The target was the Dr hemagglutinin structural subunit of Escherichia coli: GFTPSGTTGTTKLTVTEECQVRVGDLTVAKTRGQLTDAAPIGPVTVQALGCDARQVALKADTDNFEQGKFFLISDNNRDKLYVNIRPTDNSAWTTDNGVFYKNDVGSWGGIIGIYVDGQQTNTPPGNYTLTLTGGYWAK

The starting design was a helical minibinder of 93 residues: MARERSKQEVYEGKETLLDVKIAKEVFKWDKDHGLLKEYEGQKWFKEAEEFFDFQGEKLKEFQKAKKNGDTEKINEVLDEIYKEIEKFKKLLQ

Predicted structure:
């Protein structure tokens, strides 16, 4: 029979997804008076490589989406700035519960526009953050 | 005469084309939202518009050539793209 008389060796394999989606940072400053309905906040850049067989997707952090609405959240988590998030060719994307995904497979490069949703000129001053994570849509 | 490229060089070319497409979309977004009005009469601005239009057409040619498996055309398009990028970089200096 087998009698152990030595040490154990371990084999580790890291398997990674070929499809990589890079979401760019965006830092902008607005005064309260600039936060009018539909006012532009800025373009978020997205580059997806290796995604020829994947539907590129972006997901808002759970802290930035609630009951069908997207918002930037203040540092103290008390104040929200509501926004619309629109890919350049919005008709080529579907939105599902805080996720935006392309209808077709393929690598892609473009921008996602962030716009003020509704008149919000009374927004308390402070730092507001929206986090988007890149990935792919799998059913 | 088109430069022959390896698979890795074609992959890097695709990445470059996507980077230029992203830059074009940022430029257009800024223009559409009035952020570039003070520059619209300047020579570099018109040259930037021409550069992005050229690269946009080359991306379409690249996508068609890749769909058709036309390796010679892929190499031609990438050669044209890199030449124009170098030319445009010099104009910005």

The site lay across the target's β-strands and adjoining loops, and the binder laid helix 1 along it. At one end, binder E15 and L18 met target L49, beside a salt bridge from binder K14 to target D52. In the middle, binder I22 covered target T45, Q47, G109 and G110. At the other end, binder W29 and H33 lay against a largely nonpolar patch around target P40, P43, I111 and Y115. All structures and binding effects described here, however plausible, were computed rather than measured.

## Step 1: E15→T

Binder E15, in helix 1, rested against target L49 and made a backbone hydrogen bond to target Q47. Replacing it with threonine reduced predicted binding, and the start remained the parent sequence. The variant could not be placed reliably, so its contacts gave no explanation. A short, β-branched residue may have lost reach toward L49 while also suiting the helix less well.

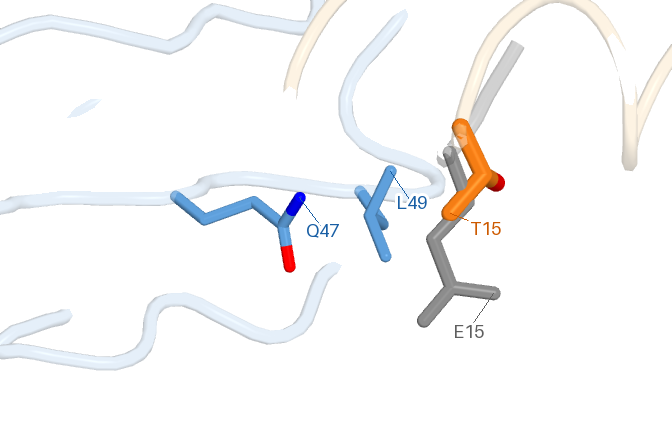
E15→T near target Q47 and L49, with the old side chain in gray, the new one in orange and target residues in blue. The close-ups each come from a single predicted structure, whose polar contacts are dashed; the text counts only contacts that most of the models share.

## Step 2: E25→S

Further along helix 1, serine replaced E25, which touched target G110 and I111 and hydrogen-bonded to target T88 and the I111 backbone. The calculation favored the substitution, and it entered the parent sequence.

S25 gave up those hydrogen bonds but stayed against G110 and I111. Elsewhere, binder K21 gained a salt bridge to target D89 and binder W29 reached T88, although some contact with target Y115 was lost. A small neutral residue probably fitted this close approach better than a carboxylate, which is costly to strip of water.

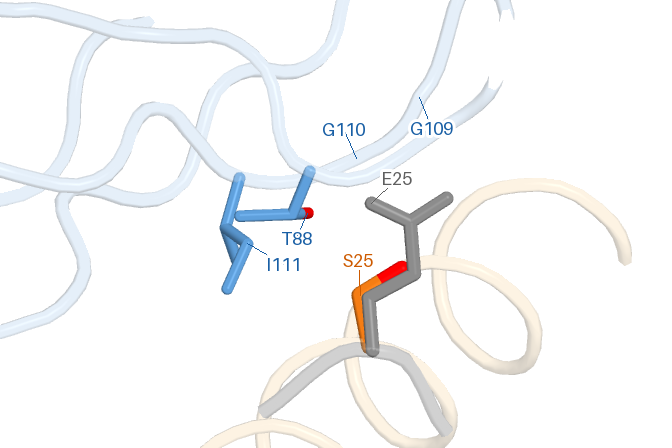
E25→S beside target T88, G109, G110 and I111.

## Step 3: W29→A

Binder W29, also in helix 1, spread its indole over target P40, G42, P43, T88, I111, G113 and Y115. With alanine there, predicted binding was greatly reduced, and the parent sequence stood. No dependable binding mode emerged. Prolines and glycines offer a good surface for a flat ring, and a methyl group presumably left most of it uncovered.

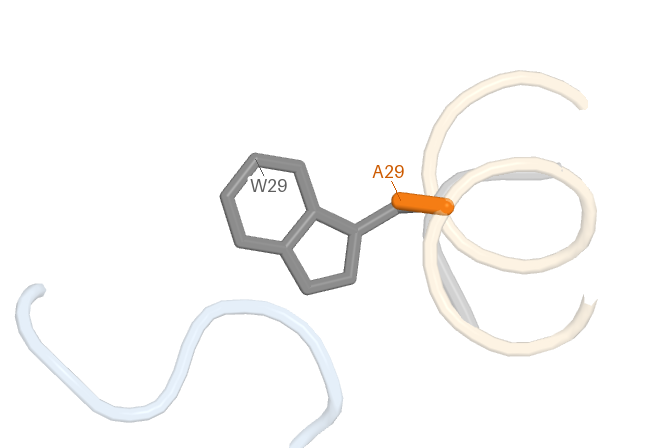
W29→A, with the parent binder superposed on the variant's pose.

## Step 4: K21→Q

Glutamine replaced helix 1 residue K21, which paired with target D89 and lay against target G109, hydrogen-bonding to its backbone. Predicted binding was essentially unchanged, and the substitution was not kept. Q21 only grazed G109, while binder S25 picked up a hydrogen bond to D89. The salt bridge seemed dispensable, as ion pairs exposed to water often are.

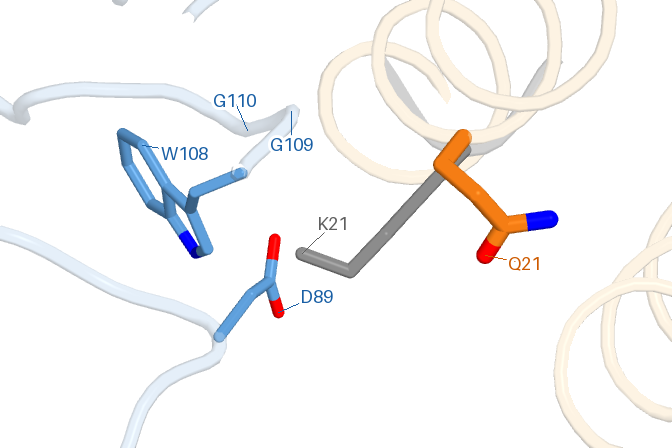
K21→Q with target D89, W108, G109 and G110.

## Step 5: W29→F

Binder W29, covering the target patch from P40 and P43 to I111 and Y115, became phenylalanine. This was disfavored by the calculation, though less severely than alanine, and tryptophan stayed. The modelled complex was too uncertain to read contacts from. In this background, the smaller ring may have covered too little surface to anchor that end of the helix.

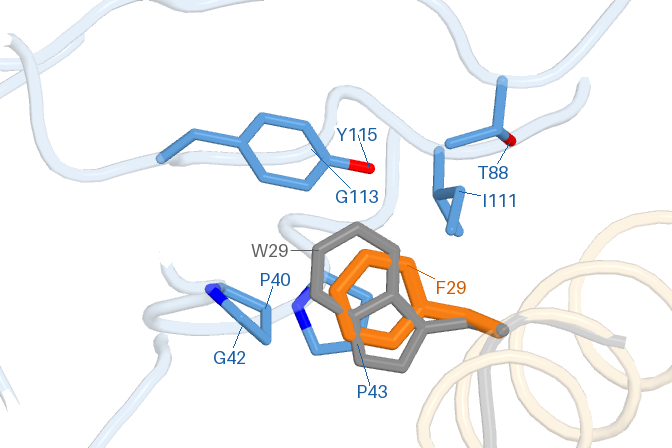
W29→F among target residues including P40, P43, I111 and Y115.

## Step 6: Y11→W, L18→M and D19→H

Three helix 1 residues changed together. Y11 had touched target L49, L18 had lain against target Q47, L49 and W108, and D19 had hydrogen-bonded to Q47. Predicted binding was reduced, and none was carried forward.

The new side chains kept those contacts, and M18 also reached target G109. However, the salt bridges from binder K14 to target D52 and from binder K21 to target D89 disappeared. Those losses may have contributed, although step 4 argued against a large role for the latter. No single substitution could be blamed.

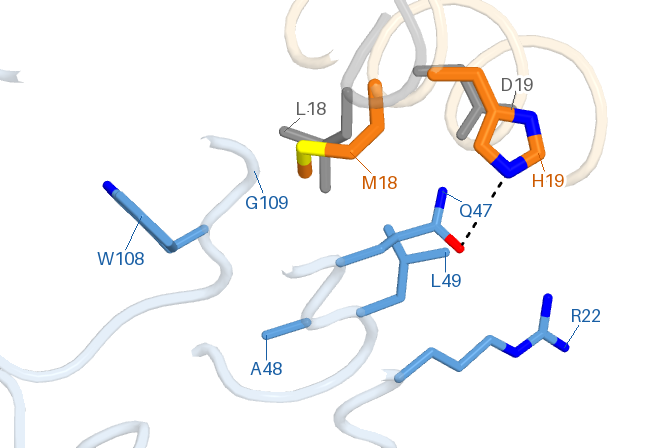
L18→M and D19→H near target R22, Q47, L49 and W108.

## Step 7: K21→Q, I22→W and W29→F

This step altered binder K21, next to target D89 and G109; binder I22, over target T45, Q47, G109 and G110; and binder W29, on the proline patch. The calculation strongly disfavored the combination, leaving the parent sequence in place. The binder found no well-defined position. Tryptophan may have been too bulky where the helix ran close to the strands, but W29→F had carried a penalty of its own, and the effects could not be separated.

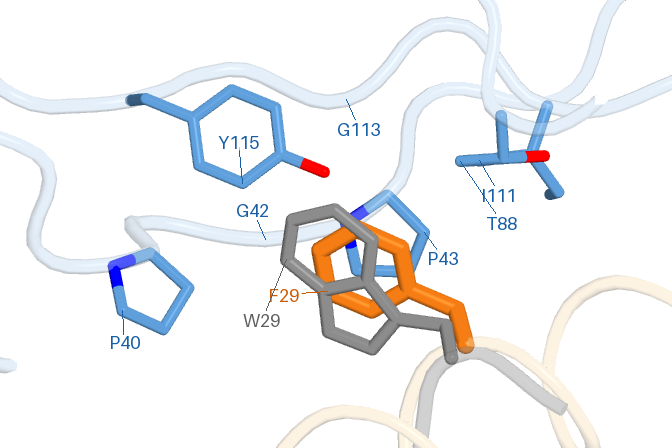
The W29→F substitution of this step, with target P40, P43, I111 and Y115.

## Step 8: K21→Q, W29→F and D30→Y

Binder K21, by target D89 and G109, and binder W29, on the proline patch, were replaced as before. This time the third substitution was at D30, a helix 1 residue with no lasting target contact. Predicted binding improved, and all three entered the parent sequence.

Q21 hydrogen-bonded to the G109 backbone, F29 covered target P40, G42, P43, I111 and Y115, and Y30 joined it against P43. Binder I22 also reached target V46, and binder H33 regained Y115. Since K21→Q alone had been neutral and W29→F alone disfavored, a neighbouring ring plausibly compensated for the smaller one at 29. D30→Y was never tested alone, however, so the gain belonged to the set.

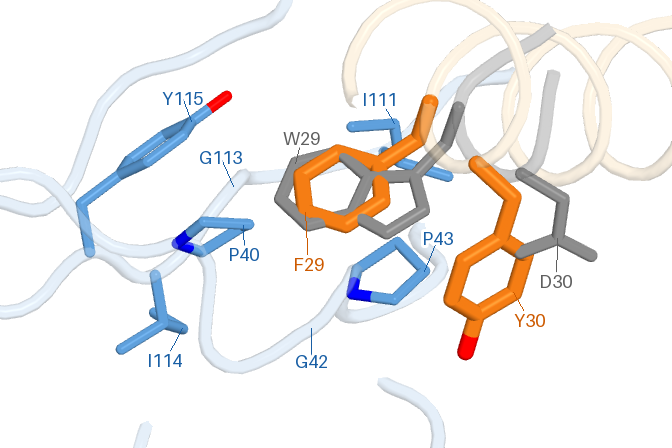
W29→F and D30→Y with target P40, G42, P43, I111 and Y115.

## Step 9: L35→Y

Binder L35, in helix 2, had no persistent contact with the target. Tyrosine in its place was favored by the calculation and was kept. Y35 formed a hydrogen bond to target K30, in a loop at the edge of the site. Its greater length and polar tip probably let it reach a partner that a leucine side chain could not use.

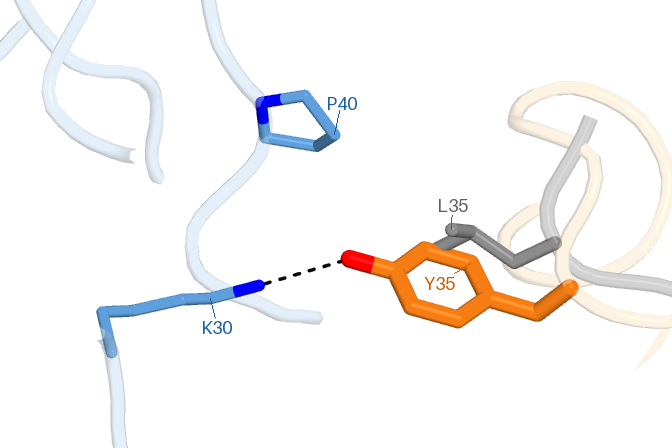
L35→Y near target K30 and P40.

## Step 10: V26→I

In helix 1, V26 only brushed target P43, T45 and I111. Lengthening it to isoleucine greatly reduced predicted binding, so valine stayed. I26 settled against T45 and binder K28 met target T88, while binder I22 lost target V46. These modest shifts did not explain so large an effect. Possibly there was no room for another carbon without disturbing how the helix sat.

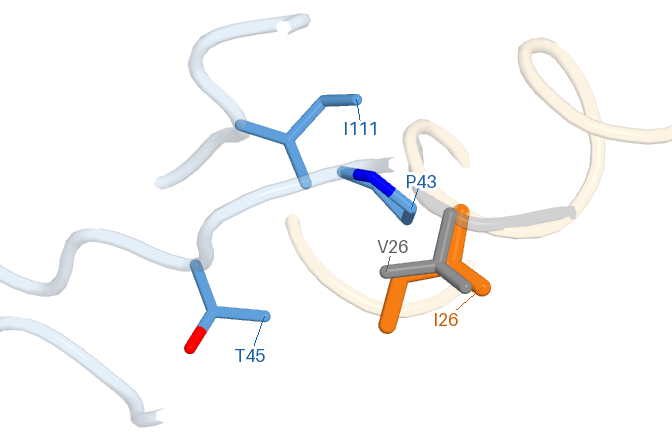
V26→I with target P43, T45 and I111.

## Step 11: Y30→F

Phenylalanine removed the hydroxyl from binder Y30, which leaned on target P43. Predicted binding was about unchanged, and the parent sequence retained tyrosine. F30 held the same contact, and binder D19 gained a salt bridge to target R22. The ring, more than the hydroxyl, appeared to be what mattered against the proline.

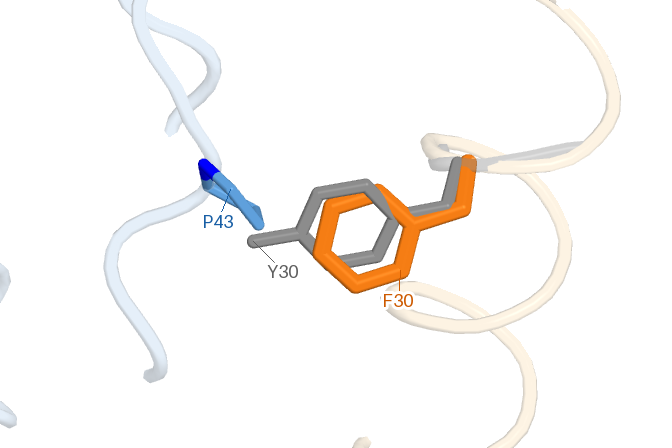
Y30→F beside target P43.

## Step 12: K24→R, Y30→G and F51→Y

Of these binder residues, only Y30 had a consistent partner, target P43. K24 in helix 1 and F51 in helix 3 had none. The set was strongly disfavored by the calculation and was dropped. No trustworthy placement was obtained. Glycine would both uncover P43 and loosen the helix, making it the likeliest cause, though the other substitutions could not be excluded.

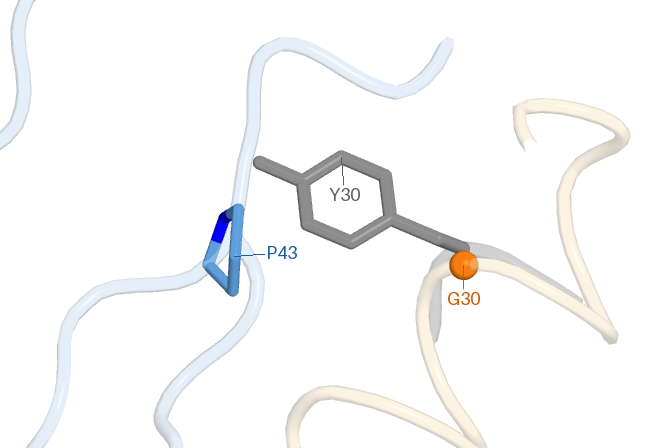
Y30→G beside target P43.

## Step 13: Y11→I

Early in helix 1, isoleucine replaced Y11, which touched target L49. This left predicted binding much the same, and it was not adopted. I11 made no regular target contact and binder L18 also lost L49, while at the far end binder F29 and Y35 gained target G113 and P40, respectively. The gains may have offset the losses, or Y11 may simply have been peripheral.

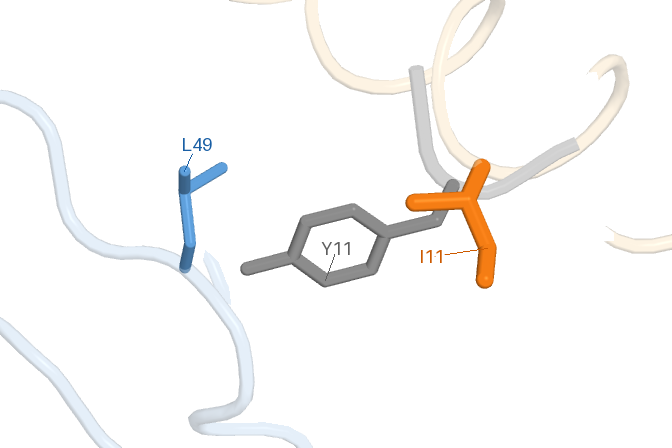
Y11→I with target L49.

## Step 14: F29→W

Binder F29, lying on target P40, G42, P43, I111 and Y115, was returned to tryptophan. Predicted binding was effectively unchanged, and phenylalanine stayed. The indole covered much the same surface and hydrogen-bonded to Y115, while binder I22 lost target G110. The contrast with step 5 suggested that ring size mattered less in this background, perhaps because binder Y30 now shared the patch.

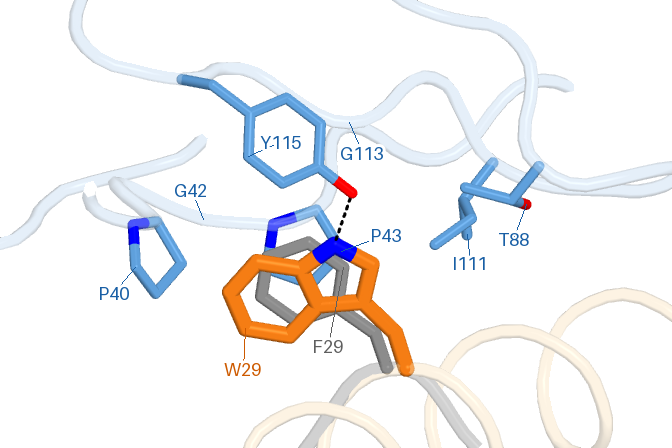
F29→W among target P40, P43, T88, I111 and Y115.

## Step 15: K66→E

This substitution reversed the charge of binder K66, a helix 3 residue without a stable target partner. The calculation slightly favored it, and it joined the parent sequence. E66 lay near target D52, a like charge that would ordinarily repel it, so the local contact did not explain the gain. A salt bridge appeared between binder D19 and target R22, but the same pair had formed in step 11 without evident benefit.

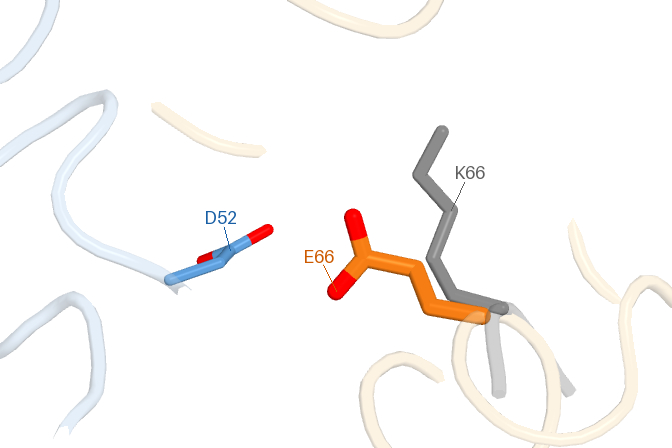
K66→E near target D52.

## Step 16: F29→W

With E66 in place, tryptophan again replaced binder F29 on the patch around target P43 and I111. Predicted binding was practically unchanged, and the parent sequence kept F29. W29 hydrogen-bonded to target Y115, while binder D19 lost target R22 and binder I22 lost target G110. Either ring seemed adequate here.

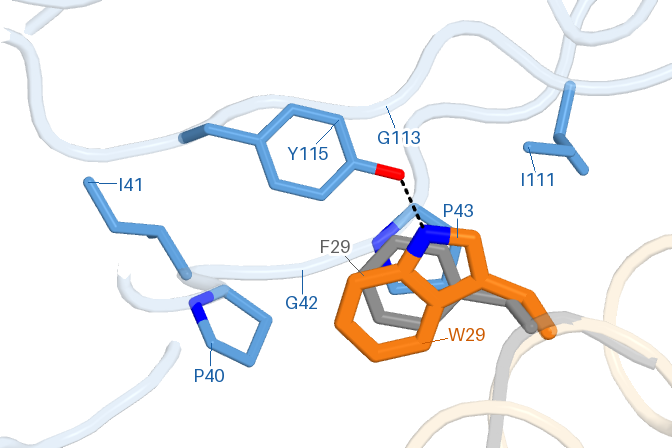
F29→W with target P40, I41, G42, P43, I111 and Y115.

## Step 17: I81→A

Binder I81, in helix 4, made no sustained contact with the target. Trimming it to alanine slightly improved predicted binding, and the substitution was kept. A81 made none either, so the contacts offered no explanation. Any effect was presumably indirect, perhaps through the packing of the binder's own helices.

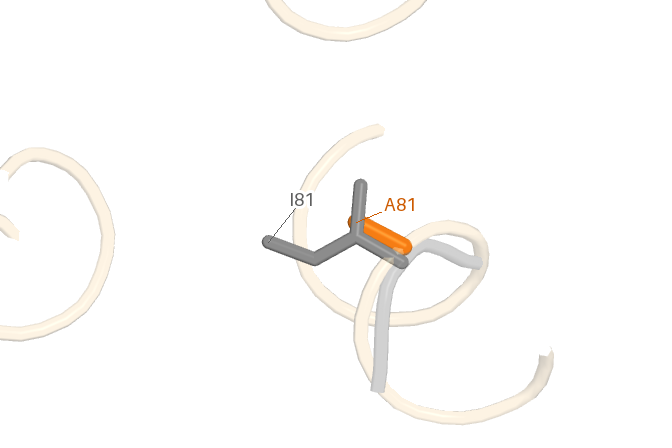
I81→A, with no target residue near enough to be drawn.

## The resulting design

The best design of the series carried K21→Q, E25→S, W29→F, D30→Y, L35→Y, K66→E and I81→A: MARERSKQEVYEGKETLLDVQIAKSVFKFYKDHGYLKEYEGQKWFKEAEEFFDFQGEKLKEFQKAEKNGDTEKINEVLDEAYKEIEKFKKLLQ

Its predicted binding was greatly improved over the start, and its interface was modelled with confidence.

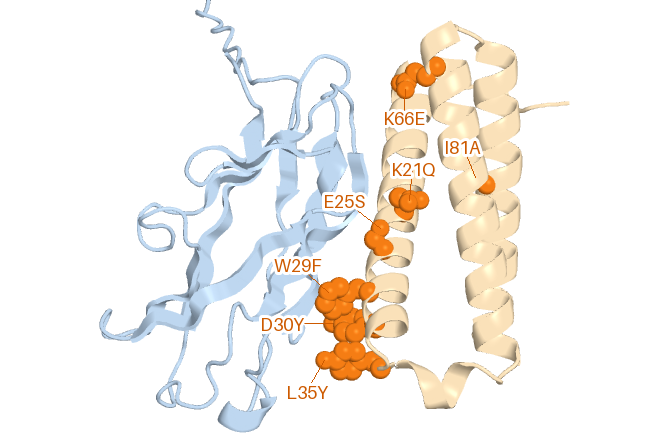
The whole final complex, with the target in pale blue, the binder in pale orange and side chains that differ from the start as orange spheres.

## What the predictions favored

The predictions favored a helix lying close along the target strands, with an aromatic residue at binder position 29 covering target P40, G42, P43, I111 and Y115. Tryptophan was preferred at first, but phenylalanine served equally in later designs, which had another ring at position 30 against P43. That ring could be tyrosine or phenylalanine. Mid-helix, the calculation preferred small side chains: serine at 25 against target G110 and I111, and valine over isoleucine at 26. At the rim, it favored a tyrosine at 35 that could hydrogen-bond to target K30.

The rest of the modelled interface rested on aliphatic binder L18 and I22, over target L49, W108 and the strand surface around T45 and G109. Around them, binder K14, E15, D19 and H33 met target D52, L49, Q47 and Y115, respectively. Binder positions 11 and 21 tolerated the single substitutions tried, and the gains at 66 and 81 were small and unexplained. The predictions argued against alanine at 29, extra bulk at 26 and threonine at 15, and, less certainly because they came only in combinations, against tryptophan at 22 and glycine at 30.